# Side-chain changes in a nanobody against CO dehydrogenase/acetyl-CoA synthase subunit epsilon

The target is CO dehydrogenase/acetyl-CoA synthase complex subunit epsilon, from the TACK group.

Target sequence: MLMALEYWLRGDIPPGPIKAIVLTDIKRVVEIMKRYRNSSIILLGSQITKLEEIVGEKVVEKFVDIANAINSEIITSNSKTVKILDSIGFKRYRIMFPLEIVQKLSRNSLKYKMLVTLAGFRYAYGWLLLNSLKHYGPGIYTLSLDPYAQPNATWTLPSLPLQIWIKNLSRLIEMLKAPS

Starting nanobody, numbered sequentially along the chain: EVQLLESGGGEVQPGGSLRLSCAASGFDFSGTPMSWYRQAPGKQREWVSTIRGVLFIDYAESVKGRFTISRDNAKNTLYLQMSSLRAEDTAVYYCAARKNFDGNYDYREESAYDYWGQGTLVTVKP

Computed backbone of the complex, before any changes:
């Protein structure tokens, strides 16, 4: 069963106008992520291992490659994801619930700009997390790398068929590793 | 050029407190991962604490609950508040910074850091 099909069949409708910038050019995704090198985190939701099963690719490994390219930490509460991270030898992760991150950011005076990237969330949950994150003070920006557009992000991928989505992730990794 | 200068070391009685400072210059201090290390006489230098931004803070098990790392981005200064000090905390304390490095690394490893200060001595009396 495809994540994109489940998303469309559920009929989820976000409140109000979509205000996210939709990134149709992978070069723009690269530019944004390089801008926040050393100043970003990646939140991996529980659906990320289901996406691996559906596409037949090592999706968590792709996000590790992204994290290494931009010096990012990975945050997850999914035990299957943690086991994969350990097997890869990736050490820059934390086990935290997404709501815990929202609370930490809301309670701290953050004096620098950072990028929070989300992937592997069910549409409605990702929508709520991104809505909460956009109400922080200046300096918190969000990027959705899920295969469906998220209207509450600062930047989002368009809704994409899963096989195109996975190819775009691989191209993103290649371009992030390329010398500037 | 990057410079890190530790200060605030000294002698203290067991159970006492000290606050270490690390003045930083020559790089974009905000968001840069920074750590404290310490080296006791005759021992290998060991990791004490890391801060990545304000949000993500880690401590060595031996100092959890007693030490607090913090940073002031307006003053380009890293701090280590030490309390409930013990004789085994006697060491030269170093700050370290990671400037611009991509790749798979562990923040607890010395090789993760590009720049090091000269250190400040903390002595906890027997």
């Amino acid at each position: 069963m495809l994540m994109a099909l489940e998303y469309w069949l559920r009929g989820d409708i976000p409140p109000g106008p979509i205000k996210a910038i939709v990134l149709t050019d992978i070069k723009r995704v690269v530019e944004i992520m390089k801008r926040y090198r050393n100043s970003s985190i990646i939140l991996l939701g529980s659906q990320i291992t289901k996406l691996e099963e559906i596409v037949g690719e090592k999706v968590v490994e792709k996000f590790v490659d992204i994290a290494n390219a931009i010096n990012s930490e990975i945050i997850t509460s999914n035990s299957k994801t943690v086991k994969i991270l350990d097997s890869i030898g990736f050490k820059r992760y934390r086990i935290m619930f997404p709501l815990e991150i929202v609370q930490k950011l809301s309670r701290n005076s953050l004096k620098y700009k950072m990028l929070v990237t989300l992937a592997g969330f069910r549409y409605a949950y990702g929508w709520l997390l991104l809505n909460s994150l956009k109400h922080y003070g200046p300096g918190i920006y969000t990027l959705s790398l899920d295969p469906y557009a998220q209207p509450n992000a600062t930047w989002t991928l368009p809704s994409l068929p899963l096989q195109i989505w996975i190819k775009n992730l691989s191209r993103l990794i290649e371009m992030l590793k390329a010398p500037s | 050029e990057v410079q890190l200068l530790e200060s605030g070391g000294g002698e203290v009685q067991p159970g006492g407190s000290l606050r270490l400072s690390c003045a930083a210059s020559g790089f974009d201090f905000s968001g840069t991962p920074m750590s404290w290390y310490r080296q006791a006489p005759g021992k290998q230098r060991e990791w004490v604490s890391t801060i990545r931004g304000v949000l993500f803070i880690d401590y060595a098990e031996s100092v959890k609950g007693r030490f607090t790392i913090s940073r002031d981005n307006a003053k380009n200064t890293l701090y280590l508040q030490m309390s409930s000090l013990r004789a085994e905390d006697t060491a030269v304390y170093y700050c370290a910074a990671r400037k611009n490095f991509d790749g798979n690394y562990d923040y607890r490893e010395e090789s993760a850091y590009d720049y090091w200060g000269q250190g400040t001595l903390v002595t906890v009396k027997p």

All structures and binding outcomes described here are computed, and none is measured.

## V54->W

Problem: What happens when the binder's small V54, in CDR2, becomes tryptophan?

Solution: Predicted binding is much stronger, and V54->W is carried forward as the incumbent, the best design so far. Valine rests against target N108 alone, whereas tryptophan reaches target L105, N108, Y112 and M114. Its broad ring probably covers a largely hydrophobic patch that valine is too small to span. Binder N104 also gains a hydrogen bond to target R92, so part of the benefit may arise elsewhere.

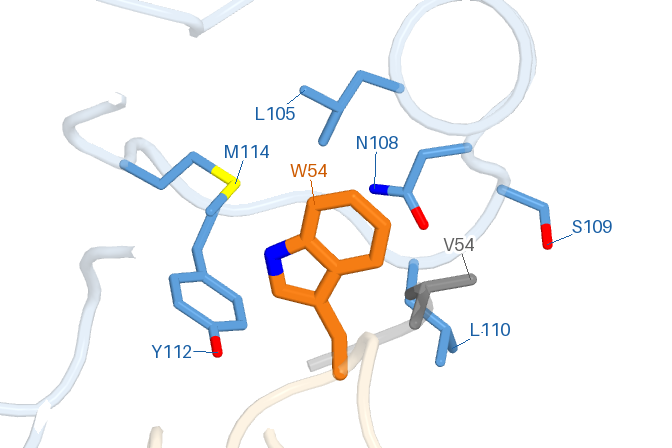
V54->W beside target L105, N108, Y112 and M114, with the old side chain gray, the new one orange and target residues blue. Here and below, any dashes link polar atoms that lie close in one sampled model; only those that persist from model to model count as bonds in the text.

## F101->Y

Problem: In CDR3, binder F101 lies against the target loop residues N38 and N71. What does adding a hydroxyl to its ring do?

Solution: Predicted binding is essentially unchanged with F101->Y, so the incumbent stays. Tyrosine keeps both contacts, reaches target R37 and forms a hydrogen bond to N38. These additions bring no clear benefit, perhaps because a polar group must give up bonds to water to make one at an interface.

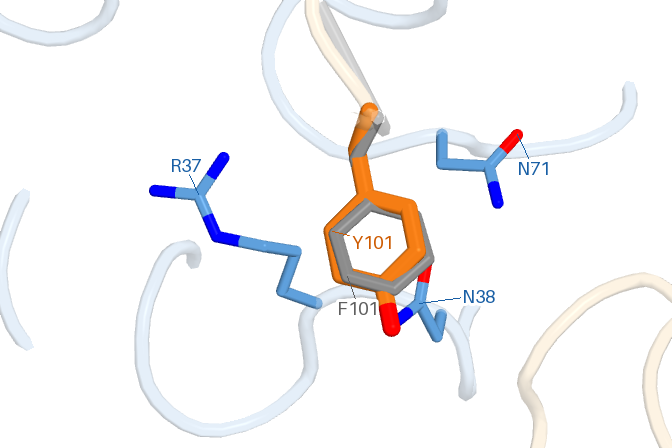
F101->Y with target R37, N38 and N71.

## F101->I

Problem: How does a branched aliphatic side chain compare with the ring at the same position?

Solution: F101->I scores below the incumbent and is set aside. Isoleucine still meets target N38 and N71 and adds R37, so the contacts alone do not explain the decline. Its shape may suit this polar surface less well than a flat ring does.

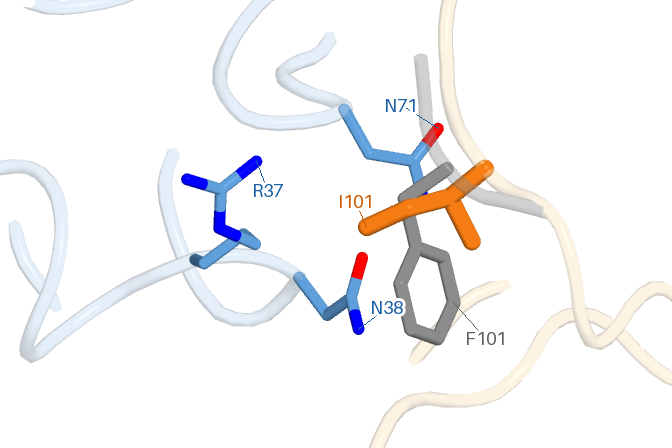
F101->I next to target R37, N38 and N71.

## L55->Q

Problem: Binder L55, in CDR2, leans on target K104. What follows if it becomes a polar glutamine?

Solution: Predicted affinity decreases sharply with L55->Q, and leucine is retained. The variant cannot be placed reliably on the target, so its contacts are unknown. One plausible reading is that leucine covers the hydrocarbon stem of the lysine, a job for which an amide is poorly suited.

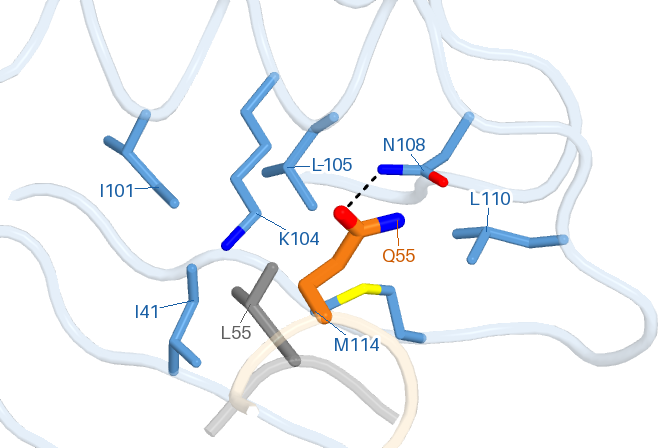
L55->Q among target residues including I101, K104 and L105.

## G31->H

Problem: Binder G31, in CDR1, has no side chain. How does histidine fare there?

Solution: G31->H is predicted to be damaging, and glycine stays. Glycine only grazes target N38 and Y112, and histidine makes similarly faint contact with N38 and S39. These contacts offer little explanation, though the larger residue may be awkward to accommodate while gaining nothing substantial.

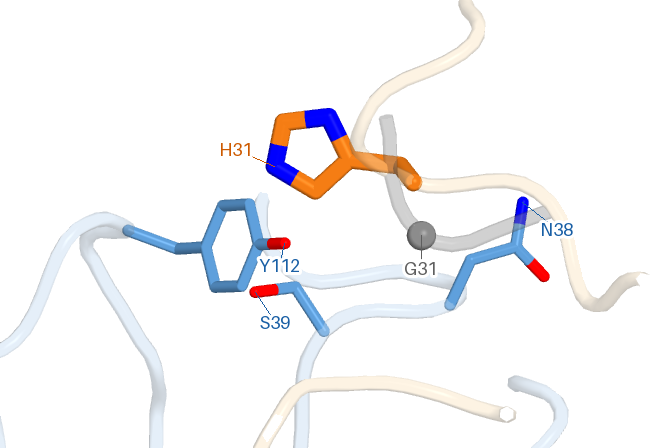
G31->H near target N38, S39 and Y112.

## N104->L

Problem: Leucine is close to asparagine in size but nonpolar. What is its effect at binder position 104, in CDR3?

Solution: Predicted binding is far weaker for N104->L, which is not kept. In the incumbent, asparagine sits against target N68 and forms hydrogen bonds to target R92 and the backbone of G89. The variant has no trustworthy bound arrangement. A leucine side chain can make neither bond, which suggests that these polar links help hold CDR3 in place.

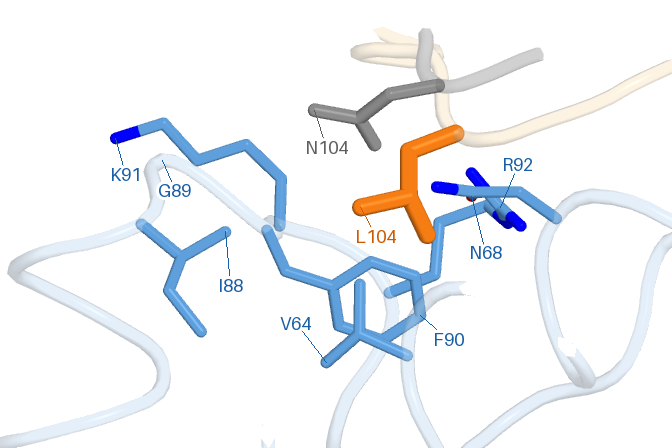
N104->L laid onto the incumbent's pose, with target N68, G89 and R92 among the residues drawn.

## W54->F

Problem: Back in CDR2, what happens if binder W54 gives way to a smaller aromatic residue?

Solution: W54->F is predicted to be tolerated, scoring about level with the incumbent, which keeps its tryptophan. Of the contacts with target L105, N108, Y112 and M114, phenylalanine retains only Y112. An aromatic ring against that tyrosine may therefore supply much of the benefit, with tryptophan's wider reach mattering less than it first appears.

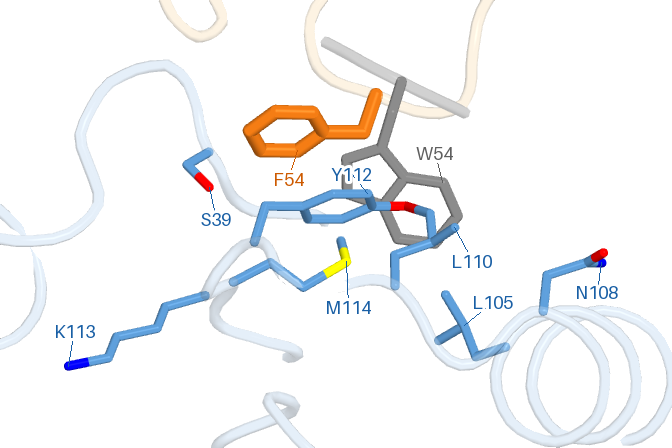
W54->F and surrounding target residues, including L105, N108, Y112 and M114.

## F101->T

Problem: Threonine is branched like isoleucine, but smaller and polar. How does it do in place of binder F101?

Solution: Predicted affinity increases, and F101->T joins V54->W in the new incumbent. Threonine preserves the contacts with target N38 and N71 and adds a hydrogen bond to N38. That bond is unlikely to be the whole reason, since tyrosine also bonds to N38 without a gain. Taken together, the variants suggest that this polar site prefers a hydroxyl on a compact side chain.

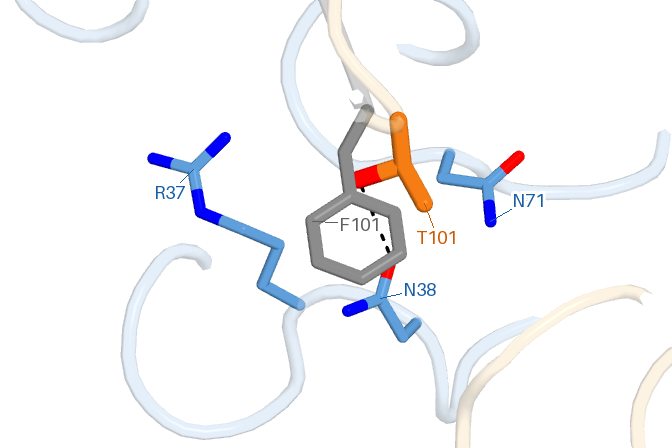
F101->T alongside target R37, N38 and N71.

## W54->S

Problem: What does a small hydroxyl-bearing residue, serine, do at binder position 54?

Solution: W54->S scores far below the incumbent, so tryptophan remains. In the current incumbent it lies against target N108, Y112 and M114, while serine touches only Y112. Phenylalanine has that same lone partner and is tolerated, albeit before the change at 101. The likely distinction is the nature of the contact: a ring offers a broad nonpolar face that neither serine nor valine can match.

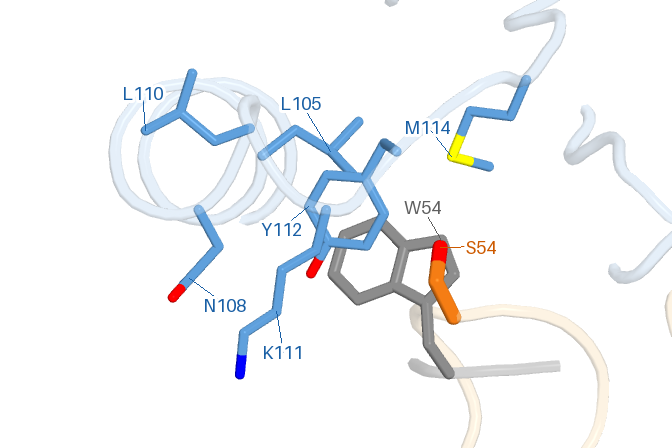
W54->S with nearby target residues including N108, Y112 and M114.

## D106->Y

Problem: Binder D106, in CDR3, rests against target K91. What comes of putting tyrosine there?

Solution: Predicted binding is greatly reduced by D106->Y, and the incumbent stands. No dependable pose emerges for the variant. Although the aspartate is not modelled in a salt bridge, its negative charge may suit the neighbouring lysine. Either losing that charge or adding a bulky ring could be responsible.

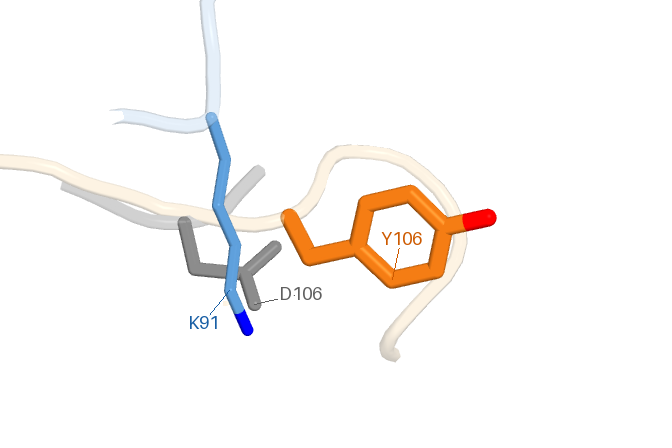
D106->Y beside target K91.

## R52->G

Problem: Binder R52, in CDR2, lies close to both an acidic and a basic target residue. What is the net effect of removing its side chain?

Solution: R52->G is predicted to be severely damaging and is dropped. Arginine forms a salt bridge with target E73 while sitting near the like charge of target R94, and with glycine the binder's placement becomes uncertain. The bridge seems to outweigh any repulsion, although glycine may also loosen the loop.

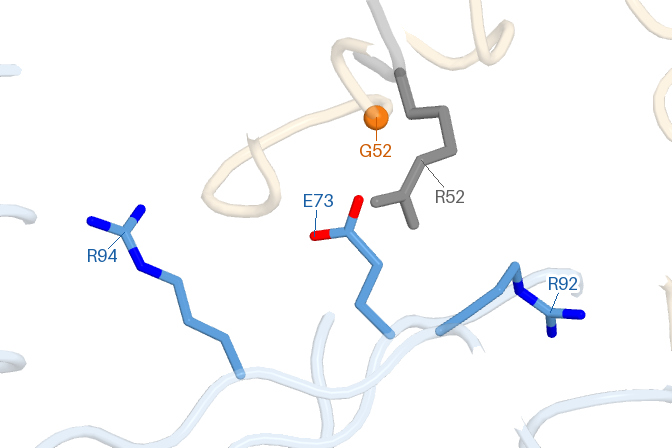
R52->G with target E73, R92 and R94.

## F56->Q

Problem: The surface under binder F56, in CDR2, mixes charged and nonpolar residues. How does glutamine compare with phenylalanine there?

Solution: With F56->Q, predicted binding is much weaker, so phenylalanine is kept. Its ring lies across the target strand residues I41, E73, I75 and R94, whereas the variant yields no reliable complex. The two isoleucines and the stems of the charged residues probably form a hydrophobic bed that an amide fills poorly.

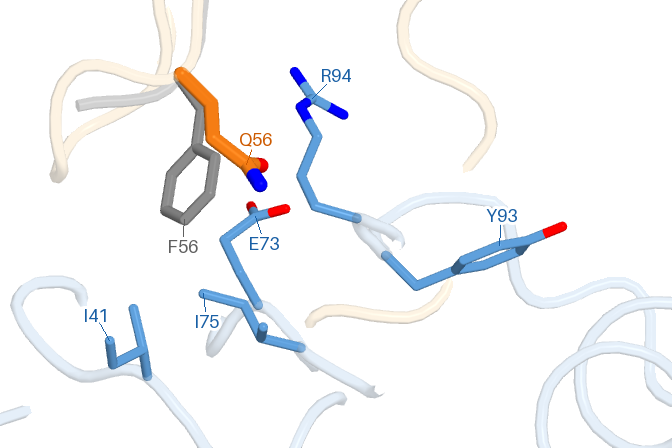
F56->Q laid onto the incumbent's pose, with target I41, E73, I75, Y93 and R94.

## D106->R

Problem: How does the design respond to reversing the charge at binder position 106?

Solution: Predicted affinity decreases steeply for D106->R, and aspartate stays. The variant's position on the target is too uncertain to show what replaces the contact with target K91. Repulsion from that lysine is plausible, but neutral tyrosine is also very damaging. Both replacements are larger and both remove a negative charge, so size and charge cannot be separated.

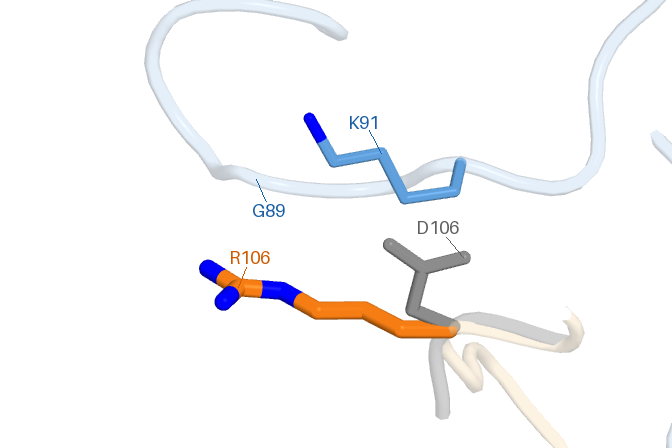
D106->R laid onto the incumbent's pose, near target G89 and K91.

## D58->N

Problem: Asparagine has nearly the shape of aspartate without the charge. What does that exchange do at binder D58, in CDR2?

Solution: Predicted binding is reduced, and D58->N is not adopted. The salt bridge to target R94 disappears, and asparagine finds no steady partner.

The rest of the interface also shifts. Binder R52 gains hydrogen bonds to the backbones of target S40 and N71 and is no longer close to R94, which now bonds to the backbone of binder L55. Meanwhile, binder W54 loses target M114, and binder T101 no longer nestles against target N38. The new bonds apparently do not make up for the lost charge pair and packing.

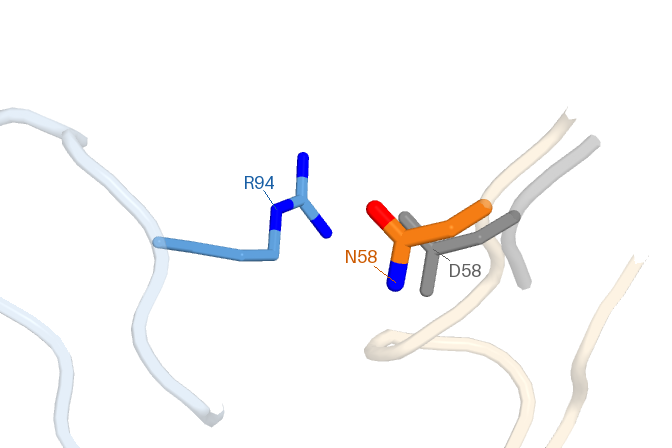
D58->N beside target R94.

## R52->N

Problem: What if binder position 52 keeps a polar side chain, but a shorter, neutral one?

Solution: R52->N scores far below the incumbent, which is retained. Asparagine only brushes target N71, E73 and R92, and the salt bridge to E73 is gone. Binder D58 also loses its bridge to target R94, although binder L55 gains contact with target L105. Together with the glycine variant, this suggests that arginine's reach and charge matter, possibly also for aligning the neighbouring charge pair.

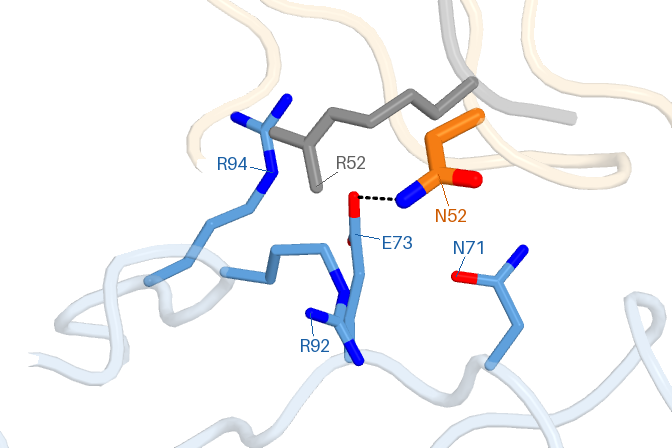
R52->N with target N71, E73, R92 and R94.

## The design with V54->W/F101->T

The best design overall carries V54->W/F101->T. Its predicted binding is much stronger than that of the starting nanobody, and its interface is modelled with moderate confidence.

Final sequence: EVQLLESGGGEVQPGGSLRLSCAASGFDFSGTPMSWYRQAPGKQREWVSTIRGWLFIDYAESVKGRFTISRDNAKNTLYLQMSSLRAEDTAVYYCAARKNTDGNYDYREESAYDYWGQGTLVTVKP

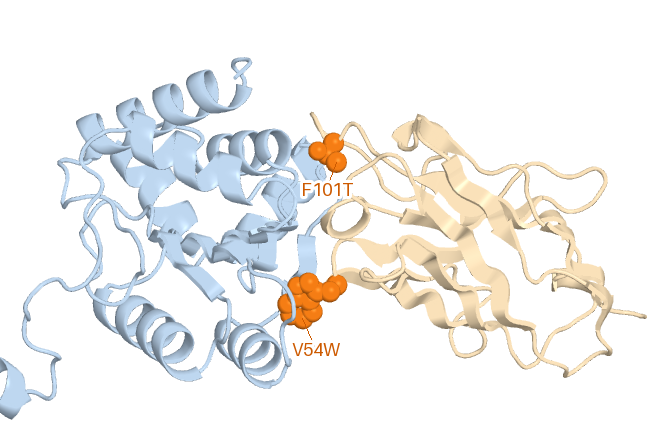
The whole final complex, with the target pale blue, the binder pale orange and the side chains of V54->W/F101->T as orange spheres.

## What this target wants from a binder

In CDR2, the predictions favor hydrophobic residues flanked by complementary charges. Binder position 54 does best with an aromatic ring against target Y112, either tryptophan or phenylalanine. Leucine is preferred to glutamine at 55, as is phenylalanine at 56, over target I41 and I75. Binder R52 and D58 supply the salt bridges to target E73 and R94, respectively.

In CDR3, they favor compact polar side chains: threonine at 101 bonding to target N38, asparagine at 104 bonding to target G89 and R92, and aspartate at 106 beside target K91. The model also pairs binder D102 with target R37, the backbone of binder G103 with that of target N68, and binder Y105 with target N71 and R92, though no variant tests these positions.

The predictions argue against removing the charges at 52 and 58, putting polar residues such as serine or glutamine at 54 to 56, or replacing D106 with a large neutral or positive side chain. They also disfavor histidine at 31, isoleucine at 101 and leucine at 104. Across these variants, a side chain's chemical fit appears to be a better guide to predicted binding than how many target residues it touches.